Client: How does a binder grip a surface where small nonpolar side chains and methionines lie among charged groups? That is the problem at this site on gluconokinase from Rhodobacterales.

The target sequence is: MRHVLVMGICGTGKSSVAGRLAERLANPLVEADEYHSPDAVARMARGEPLTDADRWGWLDRVAEAALARESPAVIACSALKHVYRARLEDQLGKMDVIYLHGARDLVEERMTARPGHYMPASLIDSQLADLEPPAGADVLPLDIAKPLEALVDEAQDFAIRPRA

The starting minibinder, 82 residues long, is: QSFAEAAREEGDQMMREYRRAERRGMDIGEWLVETGHYRDLRRRLRRARRRGDDAAADALLDIVRQLAEYSPAVLYVFSSFF

A model of the two together, with the target as the first chain:
């Protein structure tokens, strides 16, 4: 089994799918957002963009966390650009990629959930602008309109599939 | 008491705590990190998601949304849980 990257924009359920998948596989979970530096978390929470150095250091720490485990990890990481995914693969080898995608309106609905709460459209639009959809034999695109259990079932079947 | 009622009370208390810290010159990002609230909320959300406890997860996300009403950028650092 390879390391498994669960990726997508905000509001696609990366942590839910990755957490459940890791449990089903009995493999470790790496949550990429736990590896931001404290200073980077503070900057993001007040609306400042990450620097290039922040982003590369962050991805390197994520790869190191996965390599420190006794078995391949399930990695929850937005990893929206090809170069971010390539950075991880340089250390981890070829990964299986679970690409969570969904309609913009569905993502917005999940982020806001209740009357009187709001989500700035600019966050979703900024991530959509950054997104370079992965493709190829090692990528499983999953539509988040499906129930969570169905997403996890399909992701598990993909991760454990026989390889030619 | 419901998870929703408890979450609103916890969110209200956190917002009062933040307002006091803000008067001392601390921004919301510094406050979330230095108090441990960022780490604690993330840990609780991860546990709720892993266990399939949707009610607990939704309640915790309501706290995040309450904090985000003060600064919408707070949603960035919790976005993977939505």
């Amino acid at each position: 089994m390879r390391h498994v990257l669960v990726m997508g924009i905000c509001g696609t359920g990366k942590s839910s799918v990755a957490g459940r998948l890791a449990e089903r596989l009995a493999n470790p979970l790496v949550e990429a957002d736990e590896y931001h530096s404290p200073d980077a978390v503070a900057r993001m929470a007040r609306g400042e963009p990450l620097t290039d150095a922040d982003r590369w250091g962050w991805l390197d720490r994520v790869a190191e966390a996965a390599l420190a485990r006794e078995s391949p990890a399930v990695i929850a990481c937005s990893a929206l650009k090809h170069v971010y995914r390539a950075r991880l693969e340089d250390q981890l080898g070829k990964m299986d990629v679970i690409y969570l995608h969904g309609a913009r309106d569905l993502v917005e609905e999940r982020m806001t959930a209740r009357p009187g709460h709001y989500m700035p459209a600019s966050l979703i639009d900024s991530q959509l602008a950054d997104l370079e959809p992965p493709a190829g034999a090692d990528v499983l695109p999953l539509d988040i309109a499906k129930p969570l259990e169905a997403l996890v079932d399909e992701a598990q079947d993909f991760a454990i599939r026989p390889r030619a | 008491q419901s998870f929703a009622e408890a979450a609103r009370e916890e969110g209200d208390q956190m917002m009062r705590e933040y307002r006091r810290a803000e008067r001392r010159g601390m921004d919301i990002g510094e406050w979330l990190v230095e108090t441990g609230h960022y780490r604690d909320l993330r840990r609780r959300l991860r546990r709720a998601r892993r266990r399939g406890d949707d009610a607990a997860a939704d309640a915790l996300l309501d706290i995040v949304r309450q904090l985000a009403e003060y600064s919408p950028a707070v949603l960035y650092v919790f976005s993977s849980f939505f």

Consultant: It has to reconcile shape with charge. All structures here, and all verdicts on binding, are computed rather than measured. Each mutant is compared with the baseline, the best design so far, and only a swap that improves on it is carried forward.

Client: With G29M, would the binder hold the target more firmly?

Consultant: No, far less firmly, by prediction. Binder G29, in helix 2, just grazes target A42 and A45, and with methionine no reliable bound arrangement emerges. Glycine has no side chain, so it may permit a close approach that methionine blocks.

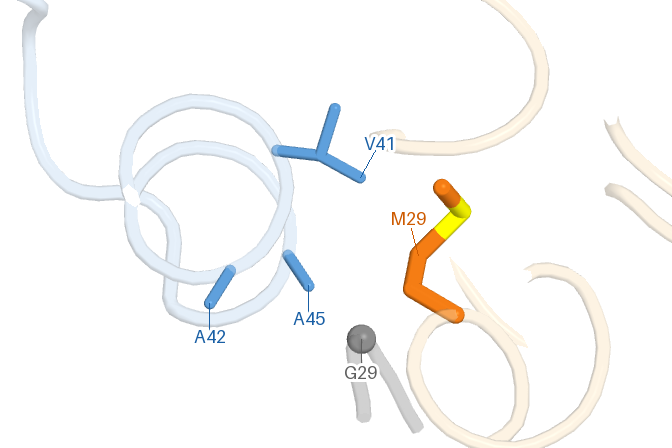
G29M, with the old residue in gray, the new in orange, and target V41, A42 and A45 in blue. Dashes in these pictures mark polar contacts in a single prediction; a bond that most other predictions lack is treated as absent in the text.

Client: How would binding shift with V77Y?

Consultant: It is predicted to weaken sharply. Binder V77, in helix 5, rests against target M44 and A45, whereas the mutant cannot be placed with confidence. The ring is probably too large for that spot.

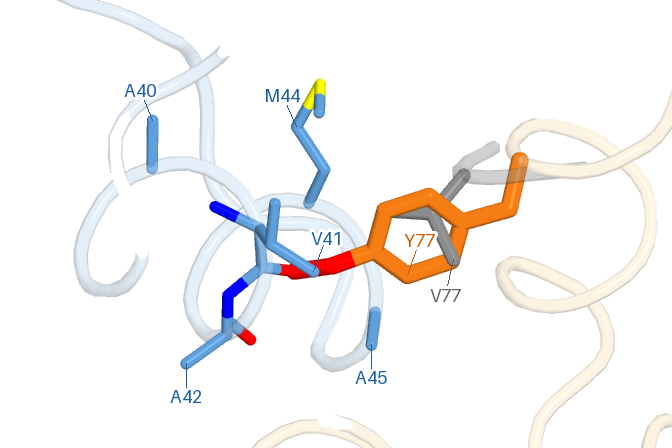
V77Y with target V41, M44 and A45.

Client: Would D27V count as affinity maturation?

Consultant: No, it erodes predicted affinity. Binder D27, in a loop, forms a salt bridge with target R46. Valine has no charge to offer and keeps no lasting contact with the target.

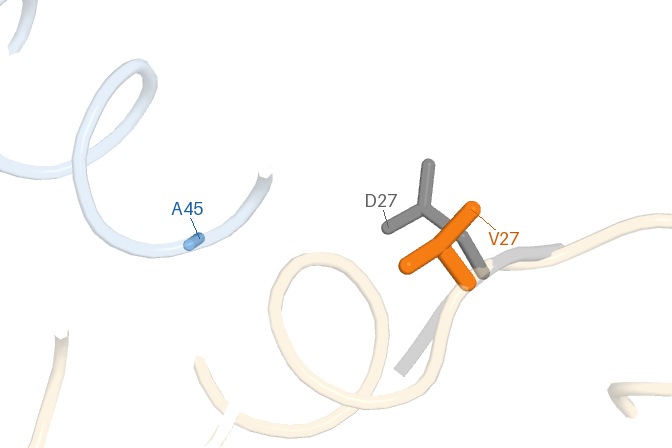
D27V near target A45, with the old binder overlaid on the new pose.

Client: True or false: the D27N mutant binds less tightly than the baseline.

Consultant: True, as modelled. Asparagine only brushes target A45 and R46, and among other changes binder S71 loses its hydrogen bond to the target A45 backbone. Since asparagine is close to aspartate in shape, the missing charge seems to be the cost.

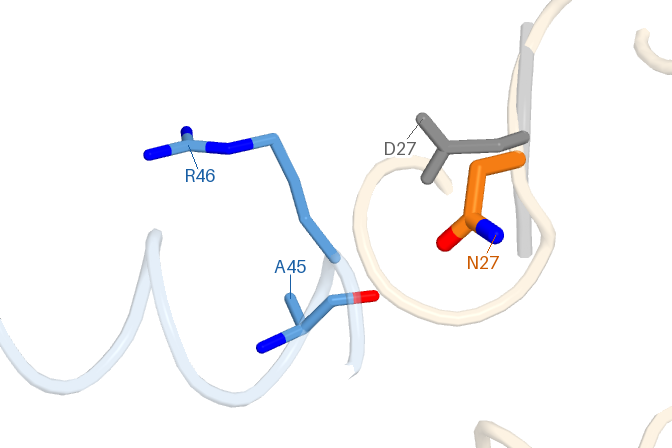
D27N near target A45 and R46, with the old binder overlaid on the new pose.

Client: Would V74Y give a firmer hold?

Consultant: No, a much looser one is expected. Binder V74, in helix 5, hardly reaches target A45, yet tyrosine leaves no credible complex. A position with little contact may still have little room.

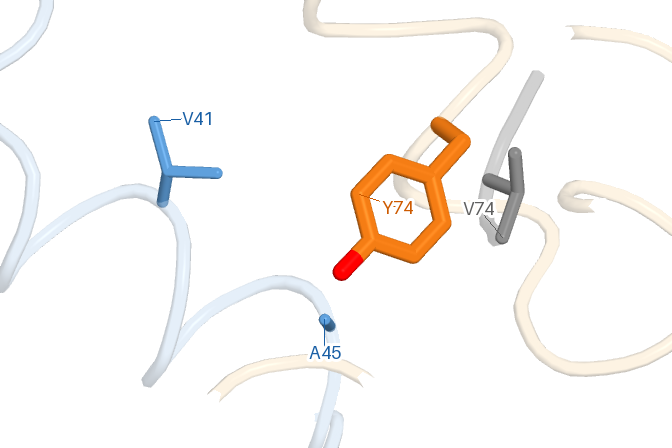
V74Y with target V41 and A45.

Client: What happens to binding with R65H?

Consultant: It is predicted to strengthen, and this mutant becomes the baseline. Binder R65, in helix 4, hydrogen-bonds to the backbone of target R110 and M111 and touches T112 and H117. Histidine keeps just the contact with target H117. The binder shifts, and its Y38 and R49 lose hydrogen bonds to target D33 and S16, respectively. The compact ring may allow a better seating, but the contacts alone don't explain the gain.

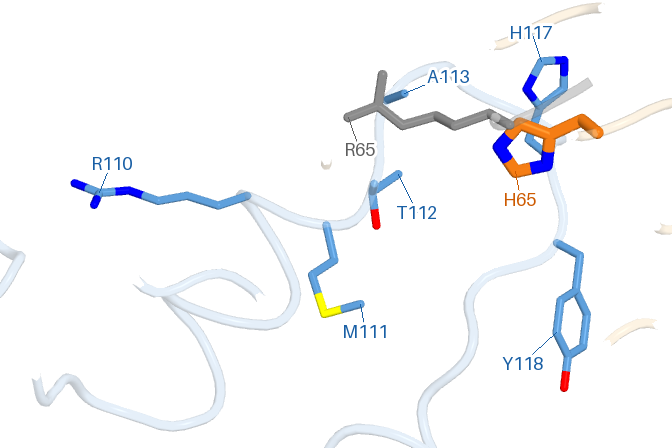
R65H with target R110, M111, T112 and H117.

Client: Does V77K mature affinity?

Consultant: No, computed affinity falls steeply. Lysine keeps valine's contact with target M44, loses A45, and gains a salt bridge to target D33 and a hydrogen bond to H36. The binder moves, and its D27 no longer lies against target R46. Taken with tyrosine, this suggests that position 77 needs something small and nonpolar.

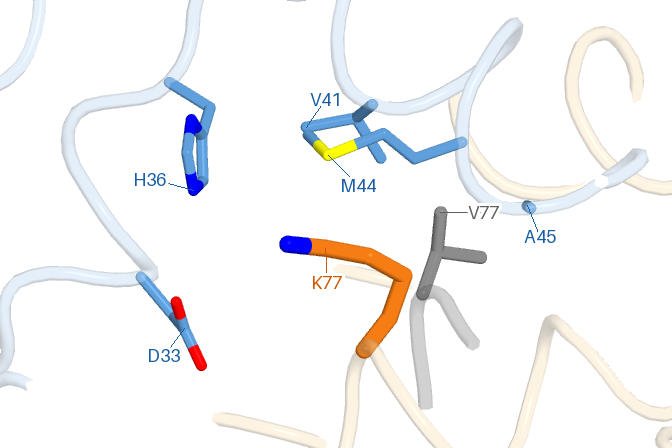
V77K with target D33, H36, M44 and A45.

Client: True or false: V33R loosens binding.

Consultant: True, and greatly, in the prediction. Binder V33, in helix 2, nestles against target P38, V41 and A42. Arginine retains only P38 of these and pairs with target D39. That salt bridge apparently cannot repay the lost nonpolar fit.

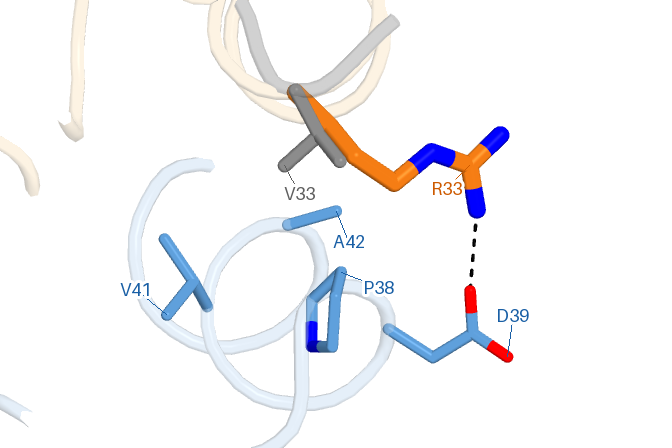
V33R with target P38, D39, V41 and A42.

Client: Would the binder hold on more firmly with V33T?

Consultant: No, the modelled hold is about as firm, so valine stays. Threonine has nearly valine's shape and meets the same target P38, V41 and A42, which may be why its hydroxyl is tolerated.

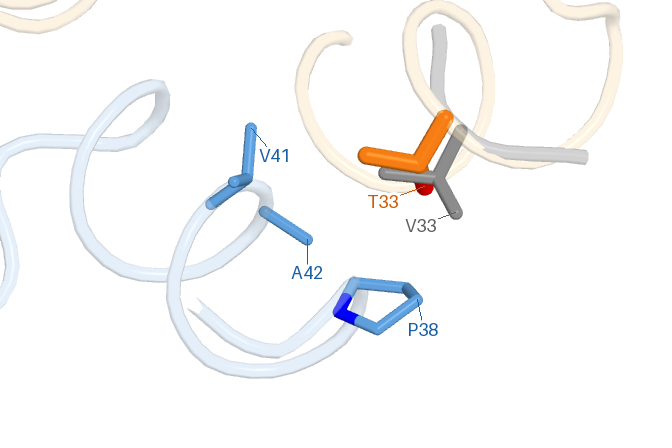
V33T with target P38, V41 and A42.

Client: How would binding respond to F82V?

Consultant: It is expected to stay about level. Binder F82, at the chain's end, skims target G11, R110 and M111, while valine settles against M111. The ring seems dispensable, but the swap is not kept.

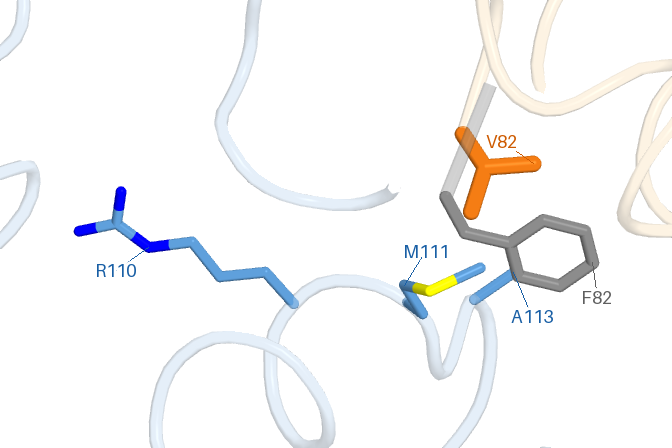
F82V with target R110, M111 and A113.

Client: Is V33L an affinity-maturing swap?

Consultant: No, it severely erodes predicted affinity. Leucine touches target P38, V41 and A42 just as valine does, so the contacts give no explanation. Shape might: valine and threonine branch at the beta carbon, next to the backbone, while leucine carries its bulk farther out.

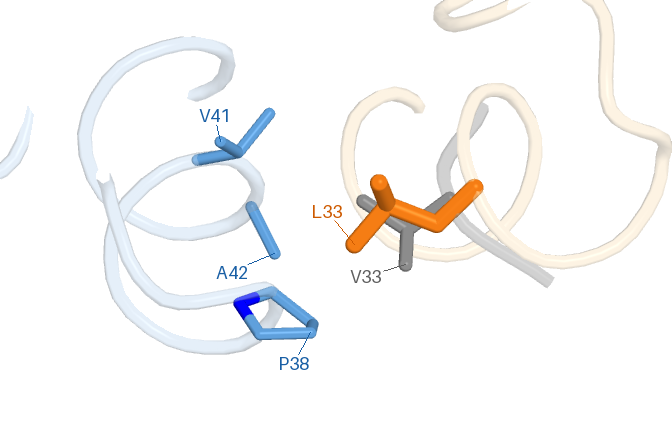
V33L with target P38, V41 and A42.

Client: True or false: the Y76Q mutant binds less tightly than the baseline.

Consultant: False; it is predicted to bind more tightly and becomes the baseline, with R65H retained. Binder Y76, in helix 5, lies against target P120 and L123 and hydrogen-bonds to S122. Glutamine keeps only L123, while binder S80 gains a backbone hydrogen bond to target S15 and contact with target D33. Shedding the ring may let this end of the helix settle better.

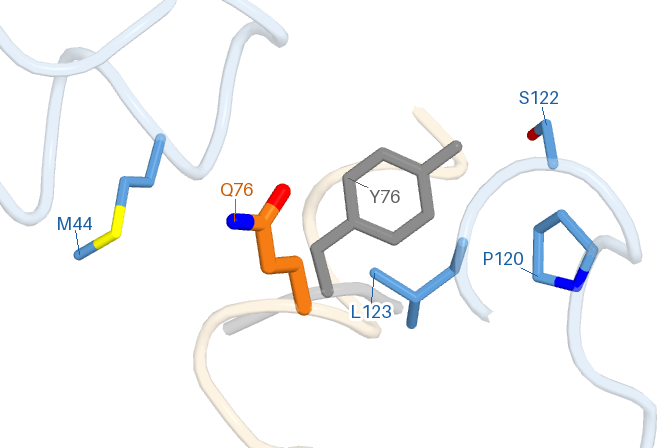
Y76Q with target P120, S122 and L123.

Client: Would R42H tighten the grip?

Consultant: No, the computed grip is much the same, so arginine stays. Binder R42, in helix 3, touches target D33 and forms a salt bridge with E34. Histidine touches both without the bridge. Gains elsewhere, including a hydrogen bond from binder Y38 to the target D33 backbone, may offset the losses.

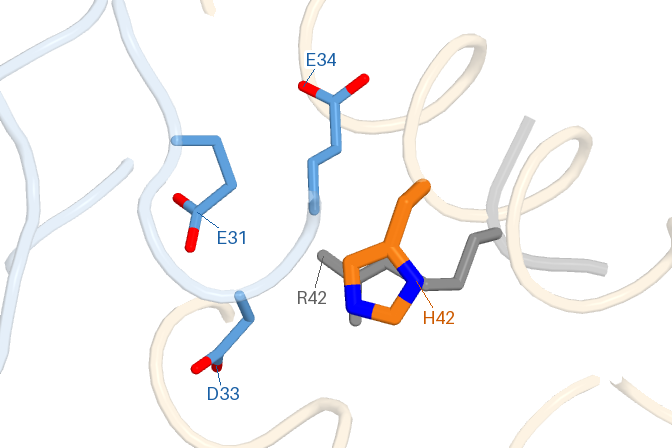
R42H with target E31, D33 and E34.

Client: Which way would binding move with D27Y?

Consultant: It is predicted to weaken greatly. Tyrosine still leans on target R46 but loses aspartate's salt bridge, and a new bridge from binder E30 to that arginine does not rescue it. Valine, asparagine and tyrosine all point to a need for negative charge at binder position 27.

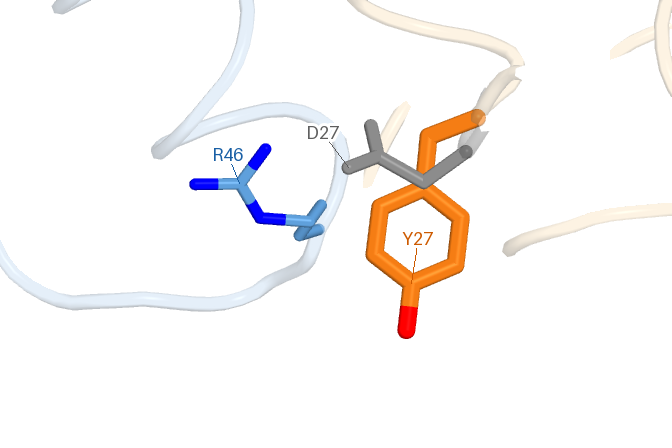
D27Y with target R46.

Client: Would V33I mature affinity?

Consultant: No, modelled affinity stays flat, and the baseline stands. Isoleucine keeps target P38 and V41 but loses A42. It is a beta-branched isomer of leucine, so its far milder effect supports the idea that branching matters here.

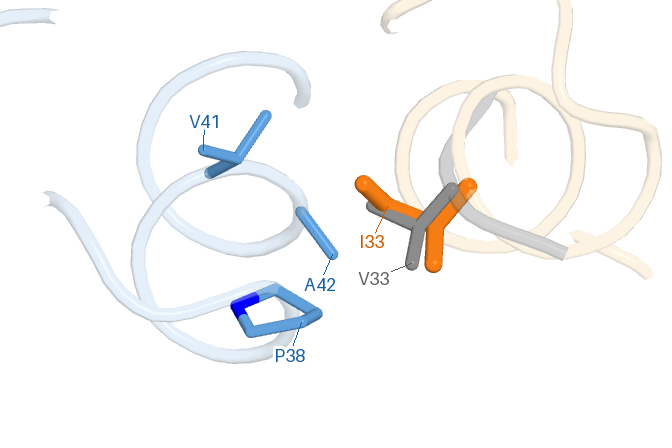
V33I with target P38, V41 and A42.

Client: True or false: S79R weakens binding.

Consultant: False; predicted binding is roughly equal, so serine remains. Binder S79, in helix 5, has only glancing contact with target C10 and D33. Arginine makes a salt bridge to that aspartate, but binder S80 loses touch with it, so the effects may cancel.

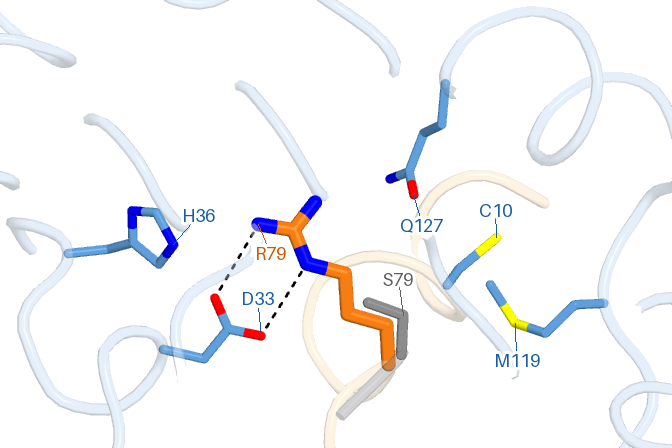
S79R with target C10 and D33.

Client: With I28W, would the hold be firmer?

Consultant: No, it is expected to be about as firm, and the swap is not kept. Binder I28, in helix 2, scarcely meets target A45. Tryptophan lies along target A45 and R46 and hydrogen-bonds to the A45 backbone, while binder V77 loses its contact with that alanine. One contact may simply be traded for another.

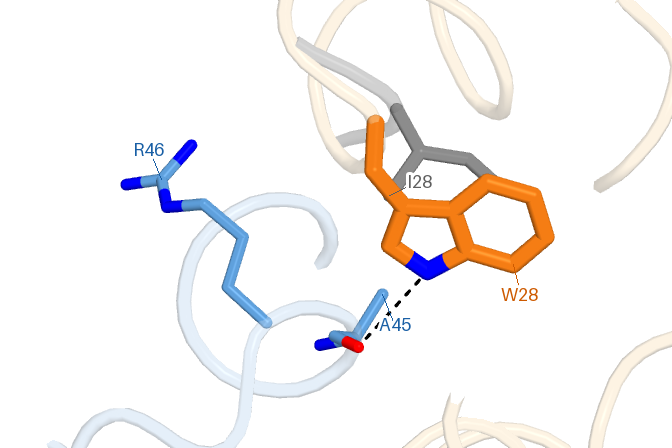
I28W with target A45 and R46.

Client: Which design comes out best overall?

Consultant: The one carrying R65H and Y76Q, which is predicted to bind far better than the start, with a confidently modelled interface.

Its sequence is: QSFAEAAREEGDQMMREYRRAERRGMDIGEWLVETGHYRDLRRRLRRARRRGDDAAADALLDIVHQLAEYSPAVLQVFSSFF

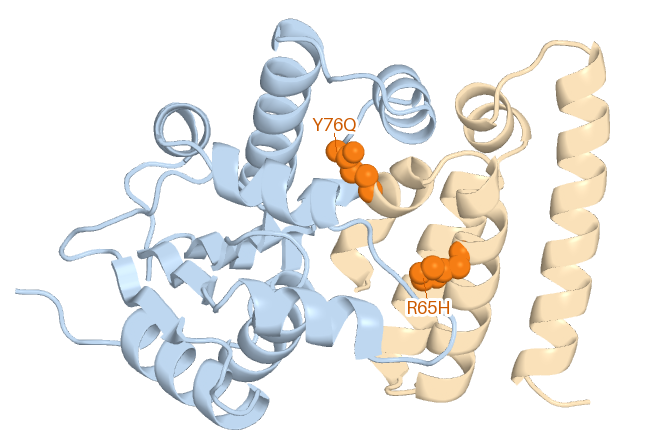
The final complex, with the target pale blue, the binder pale orange, and binder H65 and Q76 as orange spheres.

Client: So what does this target want from a binder?

Consultant: The predictions favor compact side chains against the target helix bearing P38 to A45: glycine at binder position 29, a beta-branched residue at 33, and valine at 74 and 77. Alongside them, they favor aspartate at binder position 27 to pair with target R46. They prefer binder H65 to arginine against target H117, and binder Q76 to tyrosine against target L123.

In the final model, binder P72 and L75 also cover target P120, binder R42 and R46 pair with target E34, and binder D58 pairs with target R114, though of these only position 42 is varied. Binder positions 28, 42, 79 and 82 tolerate the swaps tried. The predictions argue against removing the charge at binder position 27, putting leucine or arginine at 33, or adding long or bulky side chains at 29, 74 or 77, even where a new salt bridge comes with the swap.